# Designing a minibinder against a DUF2147 domain-containing protein

The target is a DUF2147 domain-containing protein from Acuticoccus sediminis.

Target sequence: MFKTLRATLLTAAVVVETGLSLVGPACAQSSGPDAALGIWETANGDIRFEMFADDDRYAGRIIYGALMVEPDGTFKRDVKNPDPALRGRSLEGIVFLTGLTWDPEDQRLEDGSLYLAPRGETASARVTVEGETMELRAYRGTPMLGRTLEFRRVGR

Starting binder sequence: MITWDEFDELLDMAERYRDEGEEGARKVYDRAKRIAEKLGLSPSMLRIILFFVFVLEGIPPPEEQ

A model of the two together, with the target as the first chain:
């Protein structure tokens, strides 16, 4: 009845005849919203975070932030959070970026929300990935008044 | 290491100067730069601090020539 019925390979058949059968699967890995997945870091390592898929949207959790730690390296608490029940939580590993939705026309993740722990407030966010570089643009109101942080990929 | 109090000072300053346009943004920038120099923070760290301050207050950065 229940068995380890083995479908040897679920994946599509890879045709390897002339060693050129593999077309640039230049697809999902190098374009589209999945290009944002993985671990990203500012040039000097002052911010490091992981982008992950969250249902049909994209989110980011903090791994390290220079503004988020005490001199001894321990994470600060989320003391400015508007929800009193969350004010005791450590900032370690919080999901600070949520709701990013792929816009295929602009080739960008749009309509995200960025949590700014120093005030317990949020801003709107957009994410653009090009190769191994990410631009995170945050703004309130119009994107034209926003600021951008650049990240490089440091992990998948 | 910048403290929450120093960061709050920058944010309160930015709120006070929000309606002064570029002049206000320059004042906030100059204060942030002085704090960074006092604390020995890197230019990249100053950029991150200013990212939060200007985004939270919704003010344009100082003139970039």
């Amino acid at each position: 009845m229940f068995k380890t019925l083995r479908a040897t390979l679920l994946t599509a058949a890879v045709v390897v005849e002339t060693g050129l059968s593999l077309v640039g699967p230049a697809c999902a890995q190098s374009s589209g919203p999945d290009a944002a997945l993985g671990i990203w870091e500012t040039a000097n390592g002052d911010i490091r975070f992981e982008m992950f898929a969250d249902d049909d949207r994209y989110a980011g959790r903090i791994i390290y932030g220079a503004l988020m730690v005490e001199p001894d390296g321990t994470f600060k608490r989320d003391v400015k959070n508007p929800d009193p029940a969350l004010r005791g939580r450590s900032l370690e590993g919080i999901v600070f970026l949520t709701g990013l939705t792929w816009d295929p026309e602009d080739q960008r993740l749009e309509d995200g929300s960025l949590y700014l722990a120093p005030r317990g407030e949020t801003a709107s966010a957009r994410v653009t990935v090009e190769g191994e570089t990410m631009e995170l643009r945050a703004y309130r109101g119009t994107p034209m008044l926003g600021r951008t942080l650049e990240f490089r990929r440091v992990g998948r | 290491m910048i403290t929450w109090d120093e960061f709050d000072e920058l944010l309160d300053m930015a709120e006070r100067y929000r309606d002064e346009g570029e002049e206000g943004a320059r004042k906030v920038y100059d204060r942030a730069k002085r704090i960074a120099e006092k604390l020995g923070l890197s230019p990249s760290m100053l950029r991150i601090i200013l990212f939060f301050v200007f985004v939270l207050e919704g003010i344009p950065p100082p003139e970039e020539q």

Every structure and binding outcome described here is computed by a prediction model rather than measured.

## Step 1: E to L at position 64

The binder's E64 lies in a loop near the chain's end and makes no lasting contact with the target. Which is predicted to bind more tightly, the leucine variant or the starting design?

Neither; they look equivalent. L64 also stays clear of the target, which probably explains why trading a charge for a hydrophobic group matters so little. The starting sequence remains the working design.

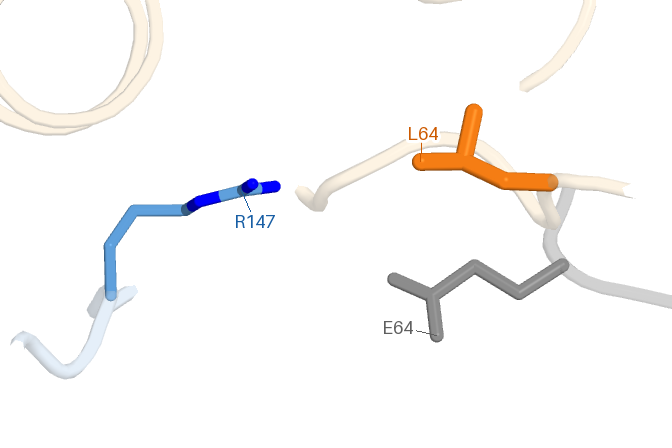
E to L at position 64 near the target's R147, with the old side chain gray, the new one orange and target residues blue. Dashes in these pictures mark polar contacts in a single prediction; the description keeps to bonds found in a majority of the models.

## Step 2: M to Q at position 45

M45, in the binder's third helix, rests against the target's D46, A66 and L67. Is the glutamine variant predicted to be a stronger binder?

Yes, stronger. Q45 leaves A66 and L67 but stays against D46 and hydrogen bonds to it. An amide plausibly suits this acidic neighbor better than methionine's nonpolar tip. Other contacts shift too: the binder's I2 gains a backbone hydrogen bond to the target's K76, W4 reaches the target's L91, and I49 replaces F52 against the target's L67. Q45 joins the working design.

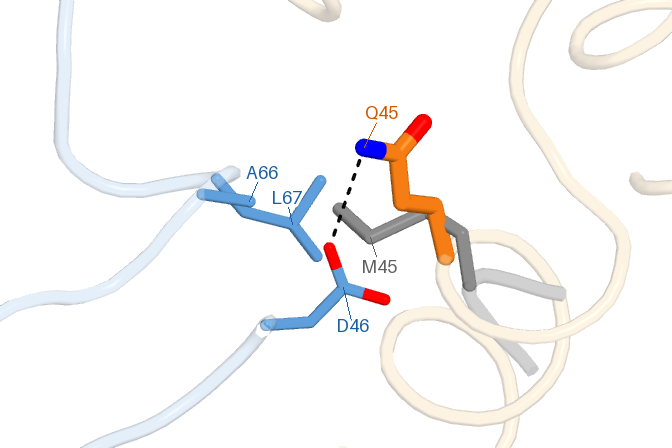
M to Q at position 45, with the target's D46, A66 and L67.

## Step 3: E to N at position 64

This swap puts a shorter, neutral side chain in place of the binder's E64, which has no steady partner on the target. Does the model make it a stronger binder than the working design?

No, an equivalent one. N64 finds no partner either, and the binder's L56 loses touch with the target's E121 at no evident cost. Position 64 seems to lie outside the interface, and E64 stays.

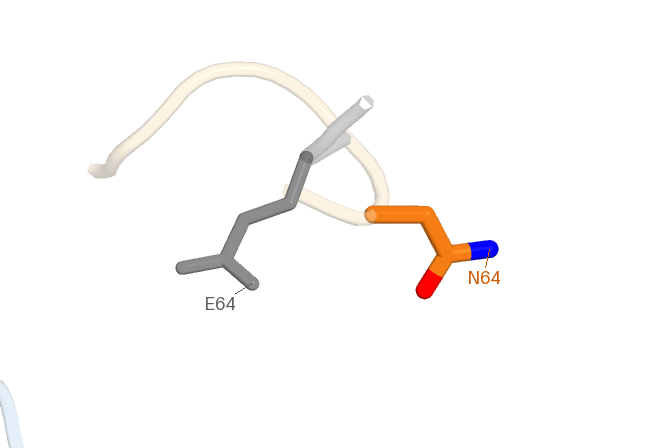
E to N at position 64, with the old binder laid onto the new pose and no target residue close enough to draw.

## Step 4: S to R at position 44

S44, in the binder's third helix, touches the target's N44 and hydrogen bonds to its D46. With arginine here, is the binder expected to become less sticky toward the target?

Yes, less sticky. R44 lies against the target's A43 and N44, but the bond to D46 is gone and no salt bridge replaces it. The binder's L56 also leaves the target's E121. Arginine is probably too long to present its polar end where serine's hydroxyl sits. S44 is kept.

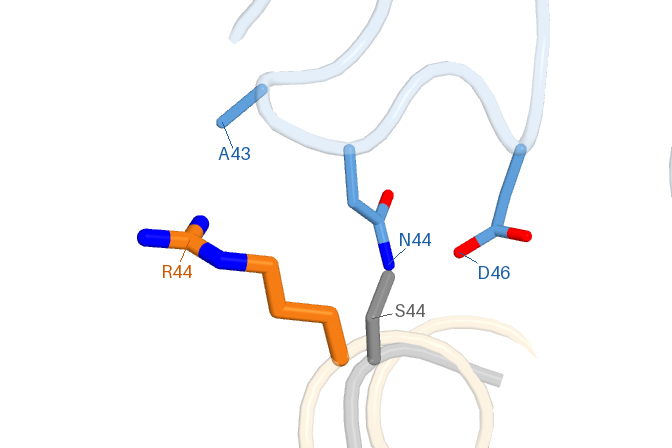
S to R at position 44, with the target's A43, N44 and D46.

## Step 5: Q to D at position 45

The binder's Q45 touches and hydrogen bonds to the target's D46. Does aspartate in its place outperform the working design in predicted binding?

No, it underperforms by a wide margin. The model cannot place this binder on the target reliably, so there are no new contacts to read. A likely cause is that the swap removes a hydrogen bond donor and sets one negative charge beside another. Q45 stays.

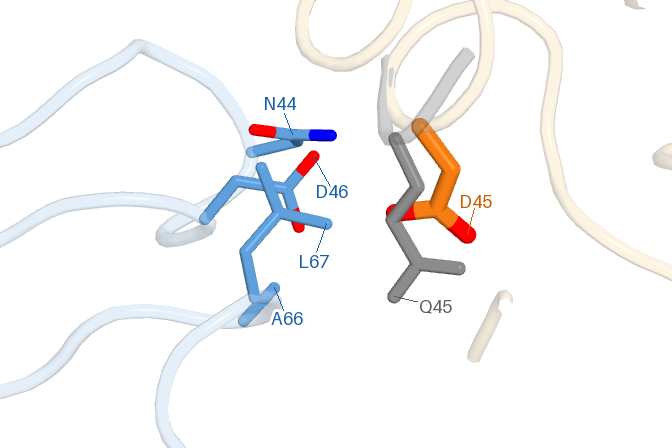
Q to D at position 45, with the target's N44, D46, A66 and L67.

## Step 6: Q to R at position 45

Here a long, positive side chain replaces the binder's Q45, the hydrogen bond partner of the target's D46. In predicted binding, is that an improvement or a regression?

A regression. R45 forms a salt bridge with D46 and also touches the target's A66, so opposite charges alone are not enough. The larger group may fit poorly, or cost more to pull out of water than the pairing repays. The working design keeps Q45.

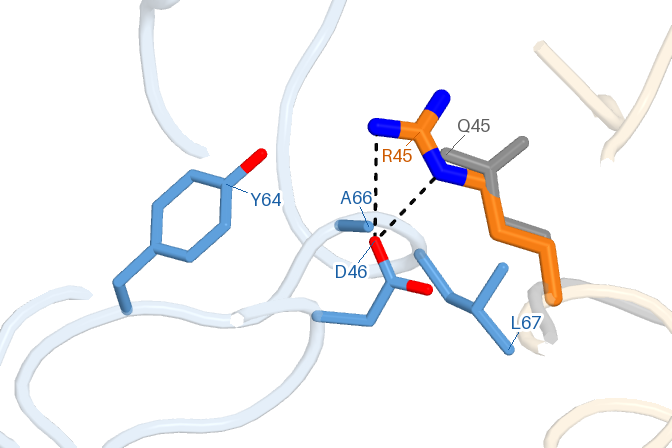
Q to R at position 45, with the target's D46, Y64, A66 and L67.

## Step 7: I to Q at position 48

I48, in the binder's third helix, nestles against the target's D46, I47 and L67. Which should bind more tightly according to the model, the glutamine variant or the working design?

The working design, by far. The variant yields no trustworthy bound arrangement. The target's I47 and L67 offer a hydrophobic surface, and a polar amide there would presumably give up water without finding good partners. I48 is retained.

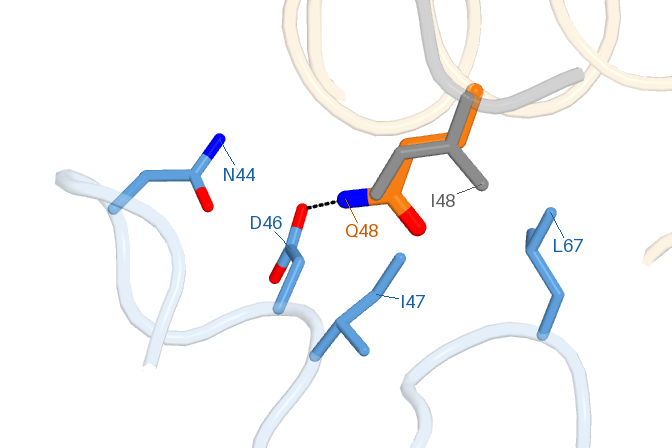
I to Q at position 48, with the target's N44, D46, I47 and L67.

## Step 8: W to D at position 4

W4, in the binder's first helix, spreads its rings against the target's K76, L91 and P118. Is the aspartate variant a stronger binder in the prediction?

No, it is a weaker one. D4 makes a salt bridge with K76 but reaches neither L91 nor P118. The binder's I2 loses its backbone bond to K76, and I48 and I49 leave the target's L67, which F52 now touches. A single charge pair apparently cannot replace tryptophan's broad nonpolar face, so W4 stays.

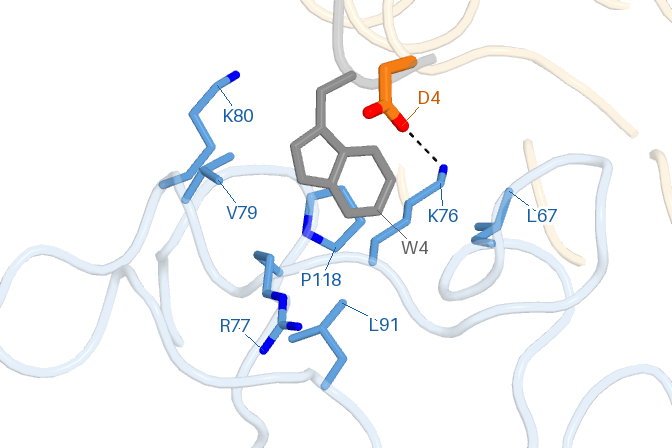
W to D at position 4, with target residues including K76, L91 and P118.

## Step 9: Q to H at position 45

Histidine brings a polar ring to the spot where the binder's Q45 bonds with the target's D46. Is this variant predicted to bind more strongly than the working design?

No, more weakly. H45 keeps a hydrogen bond to D46 and adds contact with the target's A66, while the binder's M1 and F52 pick up the target's P71 and L67, respectively. These contacts do not explain the drop. Perhaps a slim, flexible, neutral amide meets D46 more comfortably than any of the alternatives tried. Q45 remains.

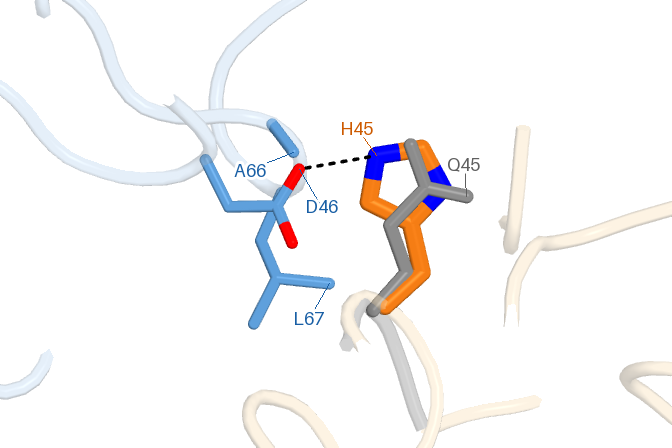
Q to H at position 45, with the target's D46, A66 and L67.

## Step 10: M to L at position 13

M13 belongs to the binder's first helix and has no persistent contact with the target. Does leucine make the binder less sticky in the model?

No, it is about equally sticky. L13 does not engage the target either, and exchanging similar hydrophobic residues away from the interface probably changes little. The swap is not adopted.

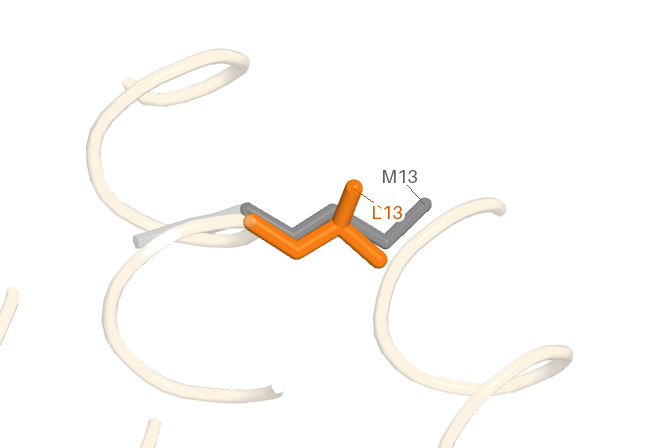
M to L at position 13, with no target residue close enough to draw.

## Step 11: I to M at position 49

I49, in the binder's third helix, leans on the target's L67. Is the methionine variant expected to outperform the working design?

No, they perform alike. M49 only grazes L67, which suggests that close contact from this position is not essential. I49 stays.

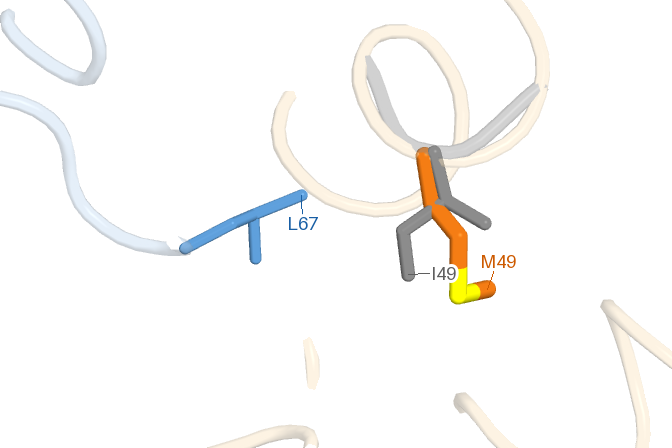
I to M at position 49, with the target's L67.

## Step 12: I to M at position 59

I59 sits in the loop after the binder's third helix, without a regular partner on the target. For predicted binding, is methionine an improvement or a regression?

Neither; it performs on par. M59 forms no lasting contact, so its extra flexibility seems to have nothing to act on. The working design is unchanged.

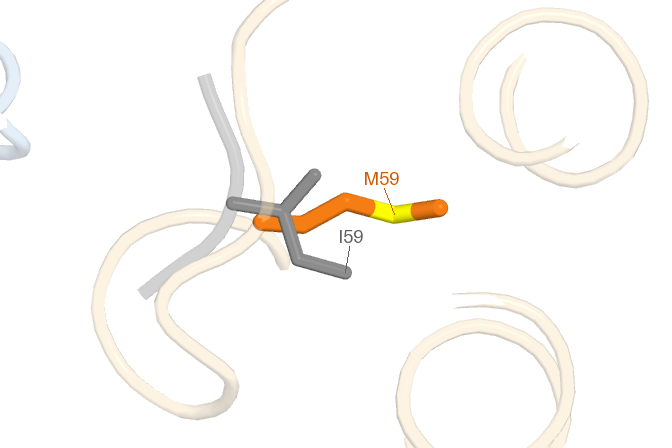
I to M at position 59, with no target residue close enough to draw.

## Step 13: F to I at position 52

In the working design, F52 of the third helix presses against the target's L116 and P118. Which is predicted to bind more tightly, this design or the isoleucine variant?

The isoleucine variant. I52 keeps P118 but no longer touches L116, and the binder's L56 leaves the target's E121. Lost contacts do not account for a gain, though a smaller hydrophobic side chain may let the helix settle more easily. I52 is carried forward alongside Q45.

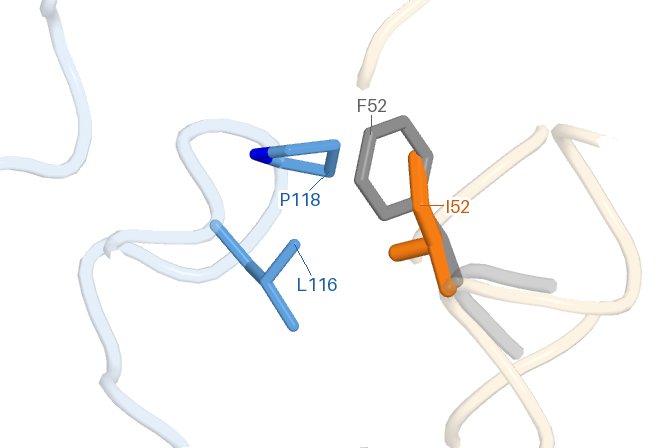
F to I at position 52, with the target's L116 and P118.

## Step 14: F to W at position 7

F7, in the binder's first helix, lies against the target's P118. Is the tryptophan variant computed to be a stronger binder?

Yes, stronger. W7 touches the same proline. Nearby, the binder's M1 gains the target's E70 and P71, while W4 trades the target's K80 for V79. Proline stacks well on aromatic rings, and the larger indole may cover it better while adjusting how this end of the binder sits. W7 enters the working design.

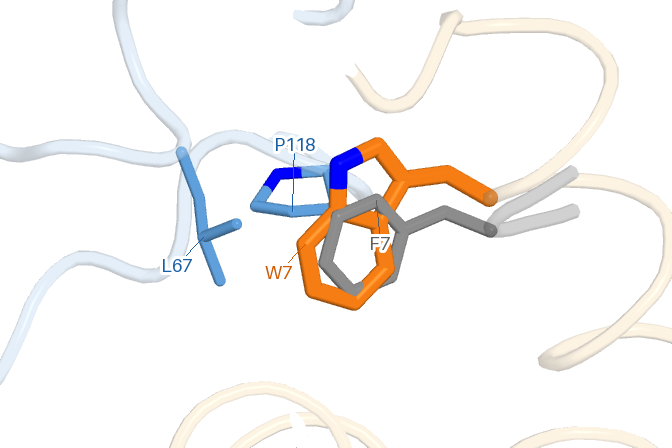
F to W at position 7, with the target's L67 and P118.

## Step 15: L to F at position 11

L11, in the binder's first helix, touches the target's P118 and R119 and has a backbone hydrogen bond with R119. Does phenylalanine give a stronger predicted binder than the working design?

No, an equivalent one. F11 touches both residues but lacks the hydrogen bond. The binder's W4 exchanges the target's L91 and A117 for K80, and I2 leaves the target's L67, while I52 and L56 regain the target's L116 and E121, respectively. The gains and losses may roughly cancel. L11 is kept.

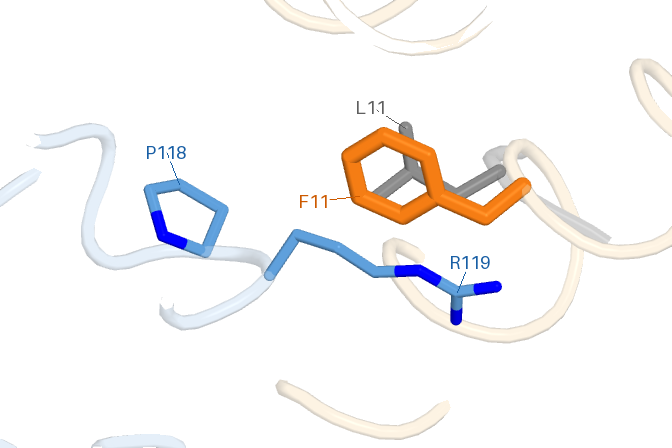
L to F at position 11, with the target's P118 and R119.

## Step 16: L to I at position 50

L50, in the binder's third helix, just brushes the target's R147. With isoleucine, is the binder predicted to become less sticky?

No, it is about as sticky as before. I50 meets R147 just as lightly, so side chain branching probably matters little here. A new hydrogen bond from the binder's S44 to the target's N44 brings no clear benefit. L50 stays.

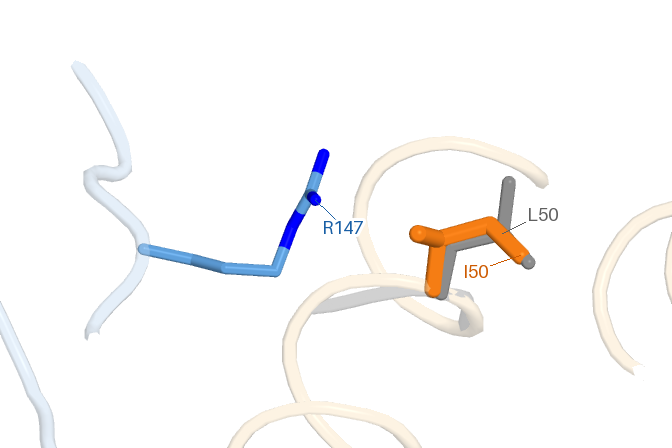
L to I at position 50, with the target's R147.

## Step 17: I to R at position 48

The binder's I48 sits against the target's D46, I47 and L67. Does arginine here outperform the working design in modelled binding?

No, it underperforms. R48 forms a salt bridge with D46 and reaches the target's T42 and L149, but leaves I47 and L67. The binder's Q45 loses D46 and I2 loses L67, although S44 gains a hydrogen bond to the target's N44. As with glutamine, giving up the hydrophobic fit seems costly, and the salt bridge may be why the drop is smaller here. I48 is retained.

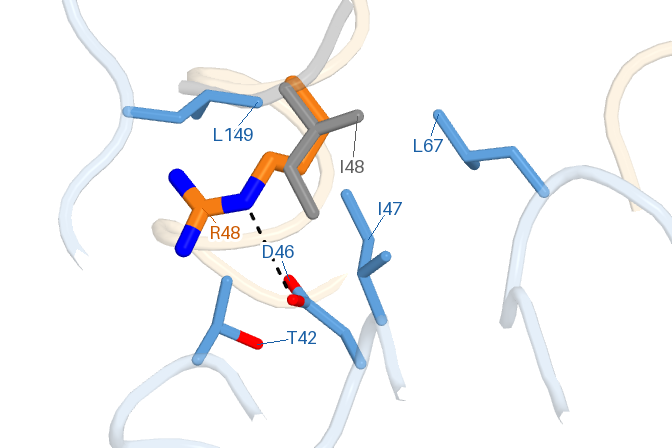
I to R at position 48, with the target's T42, D46, I47, L67 and L149.

## Step 18: M to L at position 13

The swap from step 10 is now made in a binder carrying W7 and I52, where M13 still has no steady target contact. Is it a predicted improvement or a regression?

Neither; it is on par again. L13 remains off the interface, probably out of reach of those changes, and M13 stays.

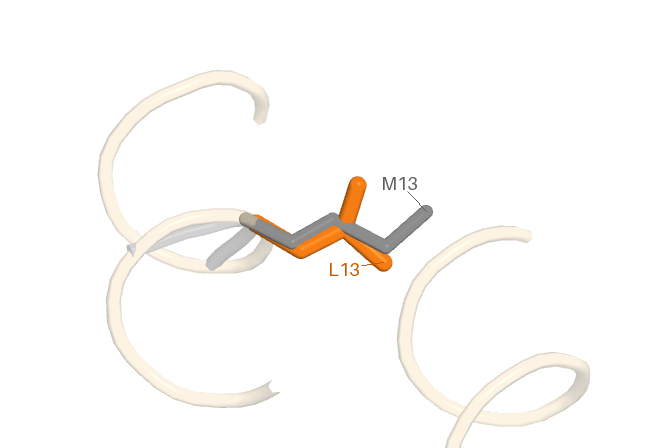
M to L at position 13, with no target residue near enough to be shown.

## The resulting design

The best design overall combines three swaps: M to Q at position 45, F to I at position 52 and F to W at position 7. It is predicted to bind far better than the starting design, and its interface is modelled with confidence.

Final binder sequence: MITWDEWDELLDMAERYRDEGEEGARKVYDRAKRIAEKLGLSPSQLRIILFIVFVLEGIPPPEEQ

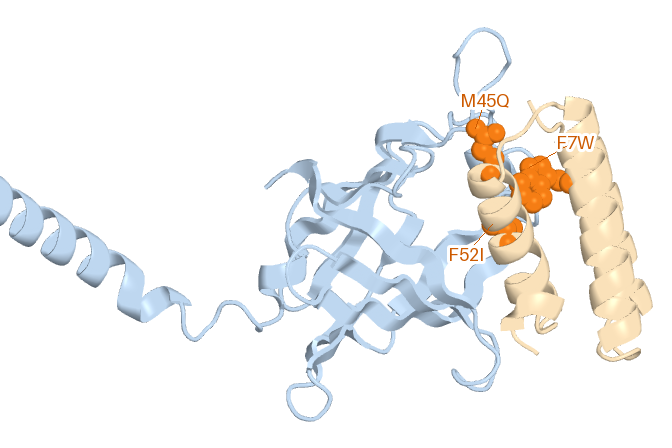
The whole final complex, with the target pale blue, the binder pale orange and the side chains that differ from the start as orange spheres.

## What this target wants from a binder

The predictions favor hydrophobic coverage of two neighboring patches. Around the target's P118, they favor tryptophan at binder positions 4 and 7, leucine or phenylalanine at 11, and isoleucine over phenylalanine at 52. Against the target's I47 and L67, they favor a nonpolar side chain at binder position 48, where isoleucine beats both polar replacements.

Beside the target's D46, they favor neutral hydrogen bond donors of the right shape: serine at binder position 44 and glutamine at 45. Methionine, histidine and arginine at 45 all fare worse, and aspartate far worse.

Other parts of the modelled interface go untested. The binder's F51, V55 and L56 cover target strands bearing L114, L116, A138 and L149, while F54 and P61 lie against the target's R147. The binder's acidic D8, D12 and E15 pair with the target's R119, and D8 also with its K80.

The predictions argue against sacrificing a good fit for a salt bridge, since new ones at binder positions 4, 45 and 48 all accompany weaker computed binding. They show little to gain from the swaps tried at peripheral or noncontacting positions 13, 49, 50, 59 and 64.